Nanobody recognition of a helix-turn-helix regulator

The target is a helix-turn-helix transcriptional regulator from Enterobacteriaceae, possibly a single domain of the full protein.

Target sequence: WTANKVARYLYISVSTLPRRLASEGVSFQSILDDVRLNNALSAIQTTVKPISEIARENGYKCPSRFTERFHNRFNITPREIRKASRE

Starting nanobody: QVQLVESGGGLVQAGGSLTLSCVASGRSVSSLDMGWFRQAPGKEREFVAAIFRGTGNTNYADSVKGRFTISRDDAKNTVYLQMNSLKPEETAVYYCAALYLDDNDDDDYEEYYWGQGTQVTVSS

This is the structural model for those sequences.
Amino acid sequence: WTANKVARYLYISVSTLPRRLASEGVSFQSILDDVRLNNALSAIQTTVKPISEIARENGYKCPSRFTERFHNRFNITPREIRKASRE
Amino acid sequence: QVQLVESGGGLVQAGGSLTLSCVASGRSVSSLDMGWFRQAPGKEREFVAAIFRGTGNTNYADSVKGRFTISRDDAKNTVYLQMNSLKPEETAVYYCAALYLDDNDDDDYEEYYWGQGTQVTVSS
Repeated sequence: WTANKVARYLYISVSTLPRRLASEGVSFQSILDDVRLNNALSAIQTTVKPISEIARENGYKCPSRFTERFHNRFNITPREIRKASRE
Repeated sequence: QVQLVESGGGLVQAGGSLTLSCVASGRSVSSLDMGWFRQAPGKEREFVAAIFRGTGNTNYADSVKGRFTISRDDAKNTVYLQMNSLKPEETAVYYCAALYLDDNDDDDYEEYYWGQGTQVTVSS
């Protein structure tokens, strides 16, 4: 993810991005984490990919850290979502 | 343990059709999340299609929607991938995969099983 991609995702100019993030108290890393975790959520629900592969594809080197961050964001683990979505 | 054996690969002309089979043993295919993946030379393995345990709900990669169909025959313990309107870029080794979700397992480990793969070659 680049500054240009983030700016297009937010529908603002690249030159406006730093000022807008600072005024809203939001870090670039926080936005990146949110995008990564939402992409992972979709893959967990719609595919049979291993959880470790989904984590790696979304930029997490450690599956345990991915599961922890995922749980912190969504209050449910990747495995729990898979079980629930199959019921 | 689950064992998966793919078959049905081969050479086909662009625009043609091919059906892949994946015979499972060890567990019923209705108790497994099953899917197809493919890997072209020099590329990472990519998801193609899934059929989920119980209900048999399906999902597909965007690149194959409308052209590929995954199905399951519980009596033969077999999952199929019907591939229509094949394109040269779909040349790859196709792998069957199975995921078993144990209700009583407290760790993050998933029981994952892979077949050996079957080559599909699409010529122009």

The site has two main parts. Target T46 to I51 span a loop between helices, offering backbone groups and the nonpolar V48 and P50, while a helix presents the positively charged R79, R82, K83 and R86. Numbering is sequential along each chain and follows no antibody scheme.

Initially the nanobody meets the target loop through framework residues and all three binding loops (CDRs), and meets the basic helix mainly through CDR3. Each design edits the best nanobody so far, called the template. All structures and changes in binding are computed, and none has been checked by experiment.

Design 1. G35→F/D102→E is predicted to be highly damaging. Binder G35 in CDR1 only grazes target V48, and D102 in CDR3 hydrogen-bonds through its backbone to target K83. No reliable bound structure emerges for the variant. A phenyl ring may not fit where glycine sat, but the two edits cannot be separated.

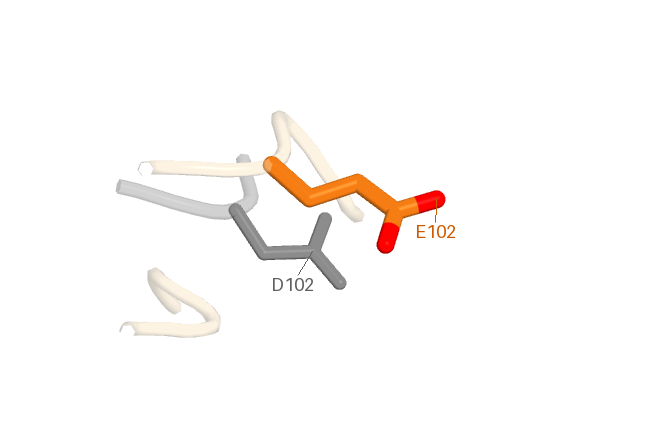
D102→E, with the old side chain gray and the new one orange; target residues, blue in other close-ups, are too distant to appear. Here and below, any dashes link polar atoms that lie close in one sampled model; some don't hold up in repeat predictions, and the text doesn't count them.

Design 2. With D33→V/D105→W, predicted affinity falls steeply. Binder D33 in CDR1 lies against target V48 and R86 and forms a salt bridge with the latter, whereas D105 in CDR3 merely brushes target R79 and K83. The variant cannot be placed with confidence. Removing two carboxylates beside a basic helix is a plausible cost, since valine cannot keep the salt bridge.

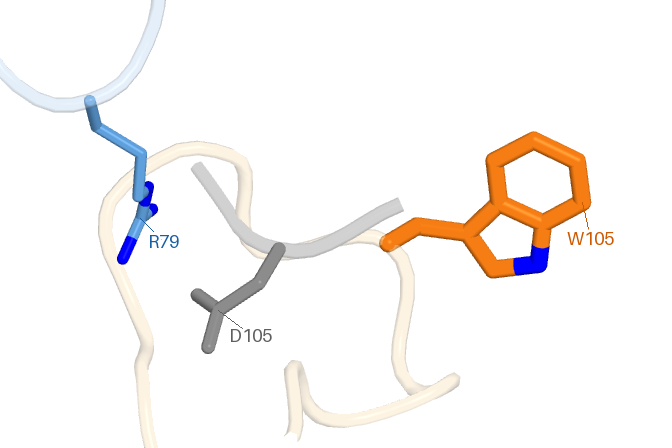
D105→W beside target R79, overlaid on the template's pose.

Design 3. F52→D/Y112→W is predicted to be very harmful. Binder F52 in CDR2 covers target T46, T47, V48 and R86. Y112 in CDR3 rests on target V48, K49 and P50 and hydrogen-bonds to the backbone of the first two. The new contacts are uncertain, but aspartate lacks the broad nonpolar face of phenylalanine, and tryptophan lacks the tyrosine hydroxyl.

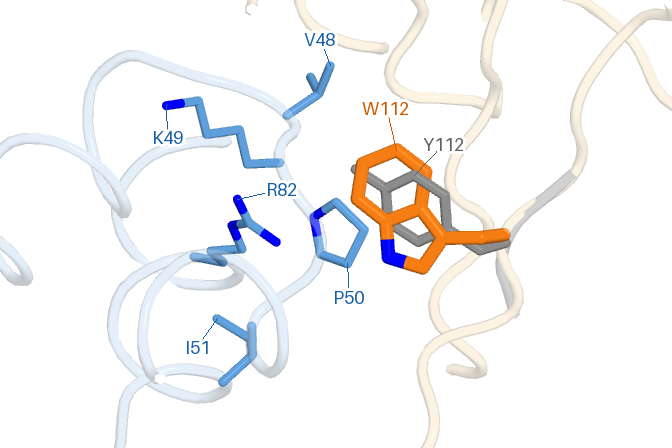
Y112→W overlaid on the template's pose, with target V48, K49, P50, I51 and R82.

Design 4. After D107→W/Y112→M, the modelled interface deteriorates severely, leaving no dependable pose. In the template, the backbone of CDR3 residue D107 bonds to target R79. Methionine cannot reproduce the hydrogen bonds from Y112 to the target loop, which may explain the result, although the bulky tryptophan could also contribute.

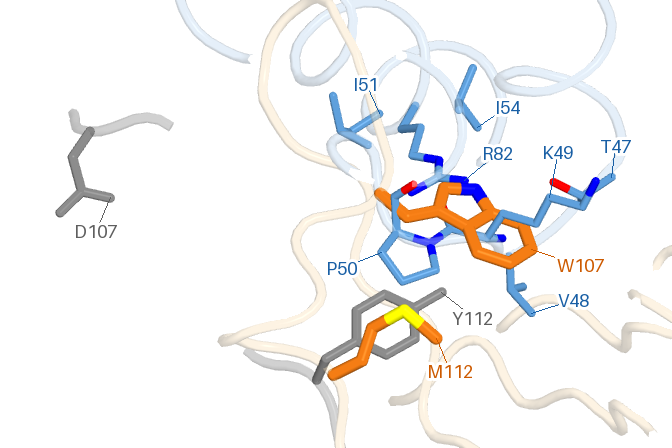
D107→W/Y112→M overlaid on the template's pose, near target V48 to I51 and R82.

Design 5. F52→L/N59→I is predicted to be damaging. Both CDR2 residues touch target T46, and N59 also hydrogen-bonds to its backbone. An isoleucine side chain cannot make that bond, and leucine offers less surface than phenylalanine. Without a trustworthy model of the complex, either explanation remains possible.

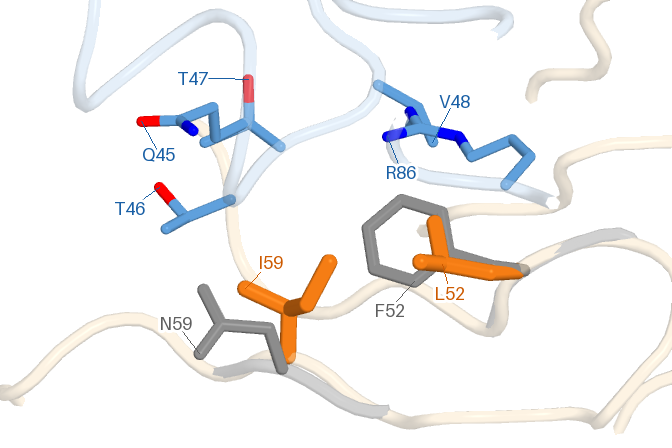
F52→L/N59→I overlaid on the template's pose, with target Q45 to V48 and R86.

Design 6. D107→N/Y109→F is predicted to be tolerated, with no real gain, so the template stays. Both original CDR3 residues bond to target R79 through their backbones. N107 keeps its bond, while F109 makes only glancing contact. Apparently neither the charge at binder position 107 nor the bond from 109 is essential.

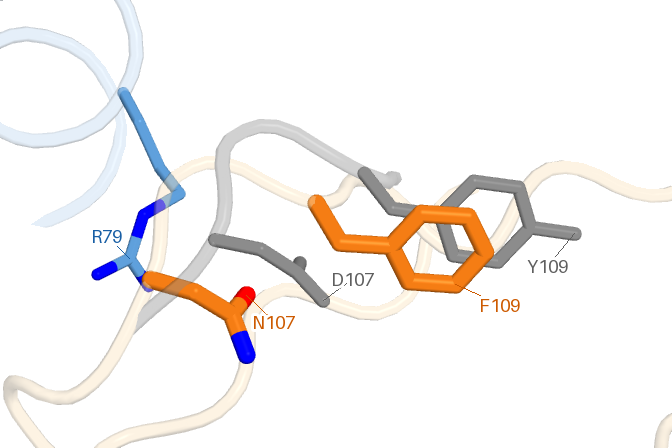
D107→N/Y109→F beside target R79.

Design 7. For D102→R/Y112→D, predicted affinity falls sharply, and no convincing binding mode is found. Aspartate is probably too short to stand in for Y112 along target V48, K49 and P50. Arginine, meanwhile, brings positive charge to a position whose backbone bonds to target K83, and the two may repel.

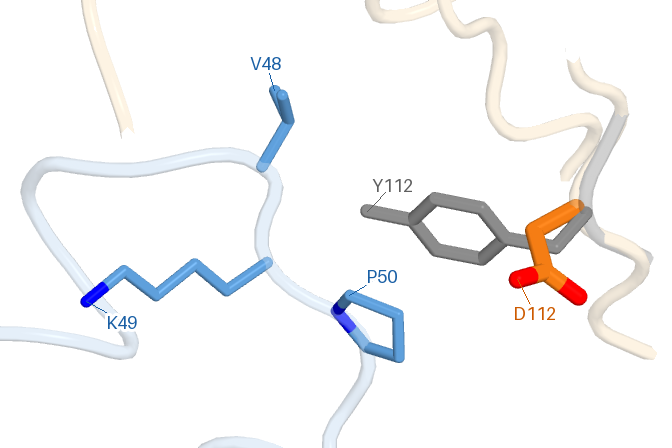
Y112→D overlaid on the template's pose, with target V48, K49 and P50.

Design 8. D107→S/Y109→I is predicted to be advantageous, and this design becomes the template. S107 retains the backbone bond to target R79, while I109 gives up its own and scarcely reaches that arginine. The pattern resembles design 6, so the contacts do not explain the gain.

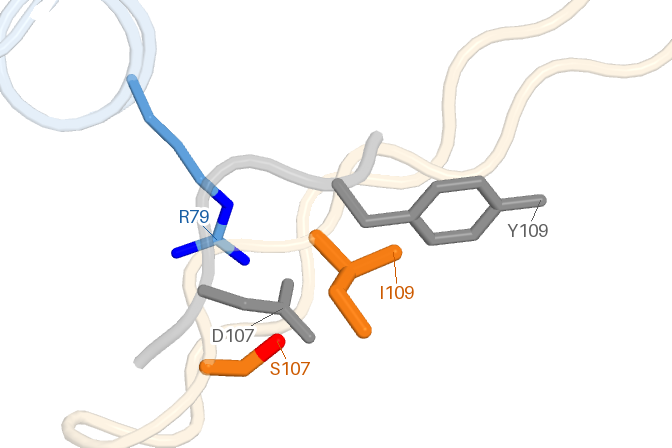
D107→S/Y109→I beside target R79, with the earlier binder superimposed.

Design 9. N59→R/L101→V/I109→R is predicted to be severely harmful. In the template, N59 bonds to target T46, L101 in CDR3 leans on target R82 and K83, and I109 skims target R79. The variant's placement is unresolved. Two added arginines may suit this basic site poorly, and valine has less reach than leucine.

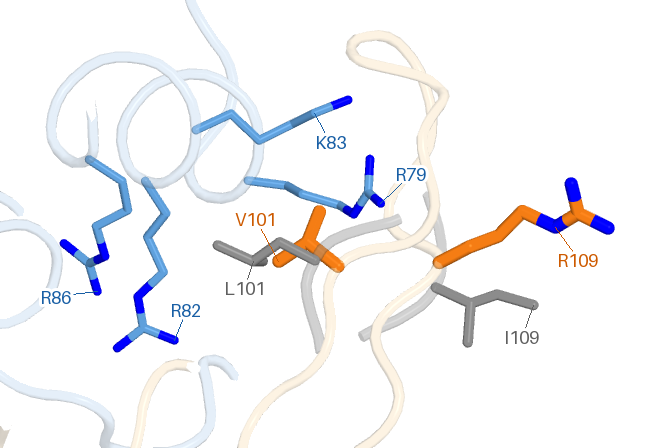
L101→V/I109→R overlaid on the template's pose, with target R79, R82, K83 and R86.

Design 10. With D102→S/D108→V, the modelled interface improves greatly, and both edits are carried forward. D108 hardly met target R79, whereas V108 nestles against R79, E80 and K83. Binder position 102 loses its backbone bonds to target R79 and K83, but neighbouring D103 gains packing and a salt bridge with K83. These gains seem to outweigh several costs, including lost bonds from binder S107 and E110 and the approach of binder R53 to the like-charged K83. Long charged side chains have nonpolar stems, which may be why valine fits here.

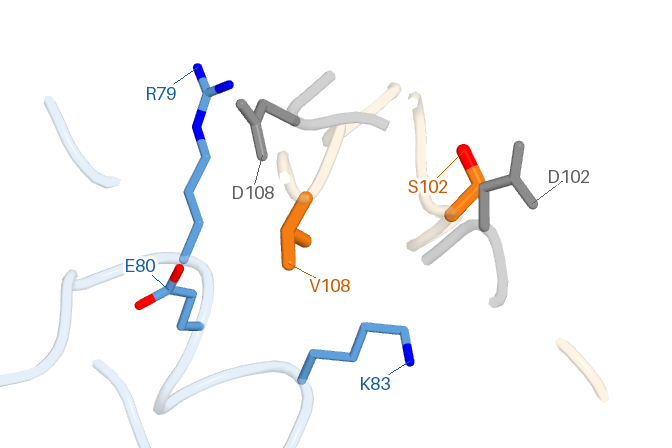
D102→S/D108→V with target R79, E80 and K83, and the earlier binder superimposed.

Design 11. F52→L/V108→D is predicted to be strongly damaging. L52 keeps contact with target T46 and R86 but leaves T47 and V48. D108 gives up the valine's packing on the helix and only grazes target R79. Binder N59 also loses its bond to target T46. Both parts of the site are disturbed, so this design alone cannot apportion the loss.

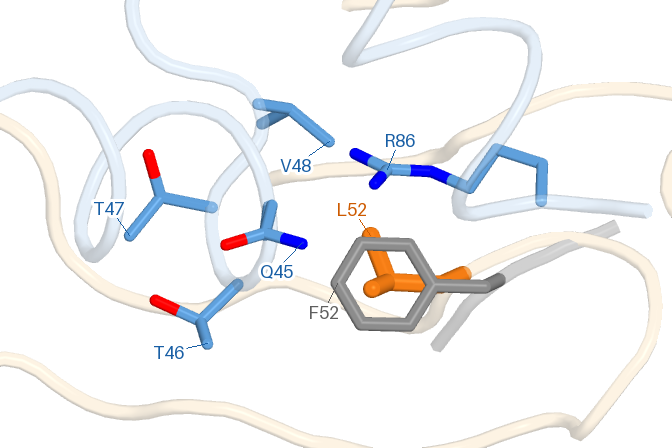
F52→L with target Q45 to V48 and R86.

Design 12. Following D103→T/E110→I/Y112→L, predicted affinity falls a long way. The edits remove the CDR3 groups that form salt bridges with target K83 (from D103) and R82 (from E110), along with the tyrosine that bonds to the target loop and R82. No credible complex results, suggesting that nonpolar surface cannot replace this set of polar contacts.

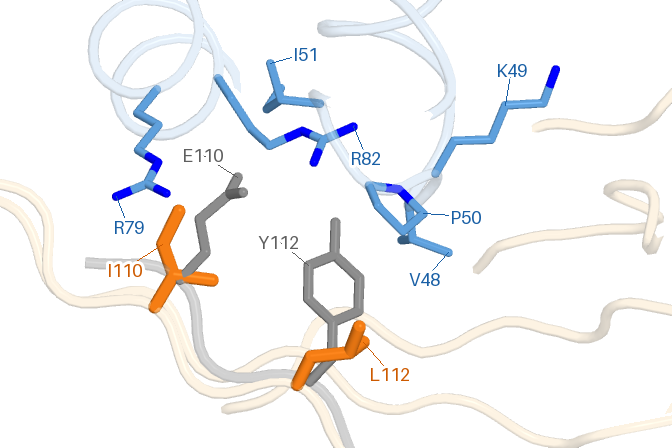
E110→I/Y112→L overlaid on the template's pose, with target V48 to I51, R79 and R82.

Design 13. F52→W/I109→Y is predicted to be very harmful. Despite its size, W52 touches only target T46 and R86, losing T47 and V48. Binder D33 also stops packing against target V48, and binder R53 against target R86. Position 109 makes no lasting contact before or after, so disruption by the larger ring at 52 is the likelier cause.

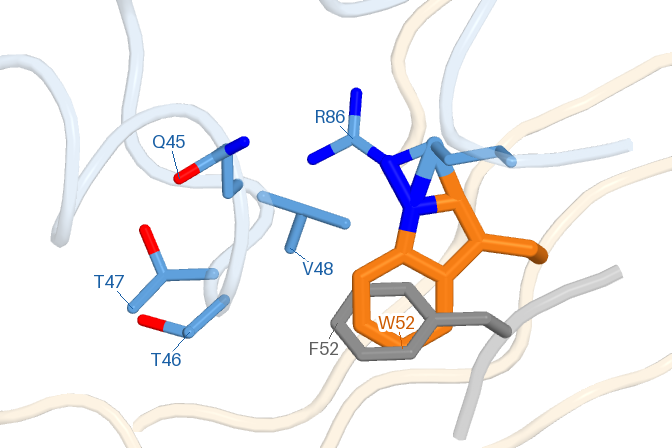
F52→W with target Q45 to V48 and R86.

Design 14. With F52→L/N59→S/D103→E, predicted affinity rises, and all three edits enter the template. S59 preserves the bond to the target T46 backbone, and E103 keeps the salt bridge to target K83, though not the packing. L52 again touches only target T46 and R86. The contacts give no clear reason for the gain, but leucine's acceptance here points toward its partner edits as the problem in designs 5 and 11.

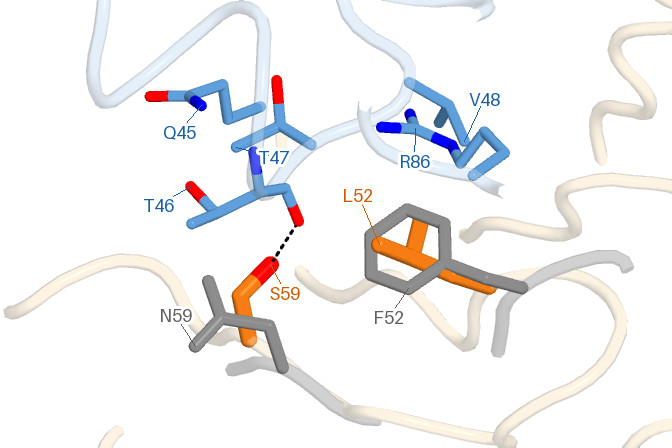
F52→L/N59→S with target Q45 to V48 and R86.

Design 15. Under L101→D/S107→V/V108→D, the modelled interface deteriorates markedly. D101 touches target K83 where leucine lay against R82, and D108 again forfeits the packing on target R79, E80 and K83. V107 gains a backbone bond to target R79, while binder E110 loses its salt bridge there. Neither new aspartate forms a salt bridge, suggesting that nonpolar contact matters more than opposite charge at these positions.

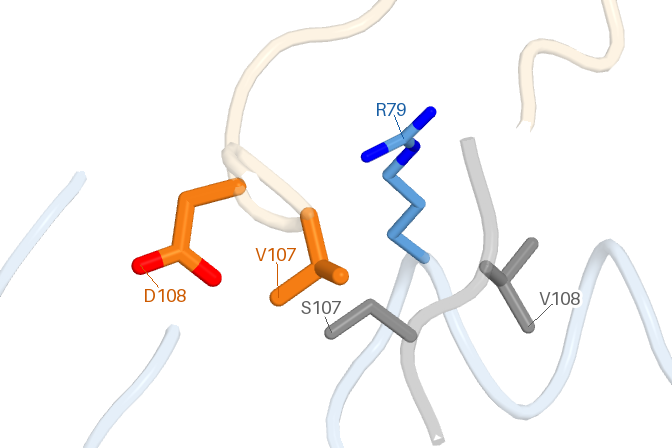
S107→V/V108→D beside target R79, with the earlier binder superimposed.

Design 16. L52→G/R53→V is predicted to be highly damaging. Both CDR2 residues press against target R86, and L52 also meets target T46. Although the edits remove a positive charge near target K83, the variant has no reliable pose. Lost packing, perhaps with added flexibility from glycine, may outweigh that relief.

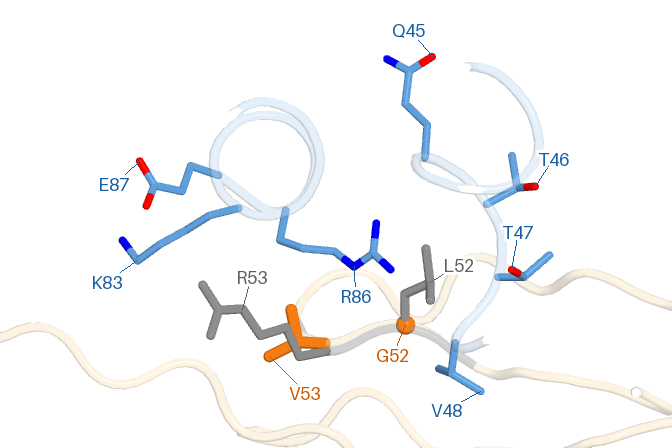
L52→G/R53→V overlaid on the template's pose, near target Q45 to V48, K83, R86 and E87.

The best design is design 14, which is predicted to bind far better than the starting nanobody. It carries F52→L/N59→S/D102→S/D103→E/D107→S/D108→V/Y109→I.

Final sequence: QVQLVESGGGLVQAGGSLTLSCVASGRSVSSLDMGWFRQAPGKEREFVAAILRGTGNTSYADSVKGRFTISRDDAKNTVYLQMNSLKPEETAVYYCAALYLSENDDSVIEEYYWGQGTQVTVSS

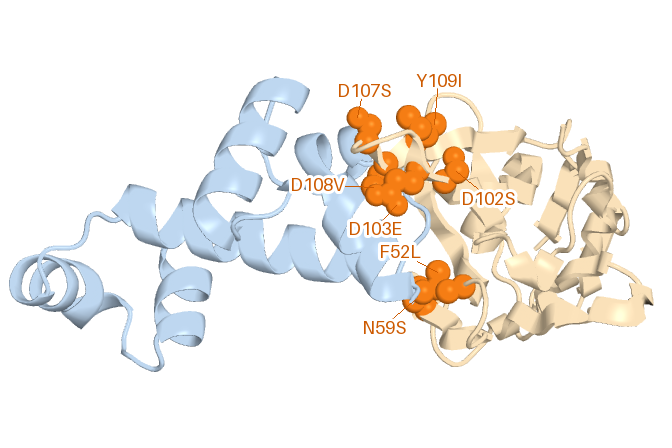
The final complex, with the target pale blue, the binder pale orange and side chains that differ from the start as orange spheres.

Because edits always came in groups, the preferences of single positions are inferences. At the target loop, the predictions favor a nonpolar surface from binder F37, F47 and A50, together with side chains that hydrogen-bond to the target backbone: tyrosine at 112 and serine or asparagine at 59. Binder position 52 suits leucine or phenylalanine.

At the basic helix, the predictions favor acidic residues at binder positions 33, 103 and 110, which pair respectively with target R86, with K83, and with R79 and R82. Alongside them, binder L99, L101 and V108 supply aliphatic packing, and R53 rests against target R86. Binder positions 107 and 109 accept some variety. The predictions argue against replacing Y112, placing glycine, aspartate or tryptophan at 52, adding arginines near the site, or trading the nonpolar residue at 108 for aspartate simply because the target surface is positive.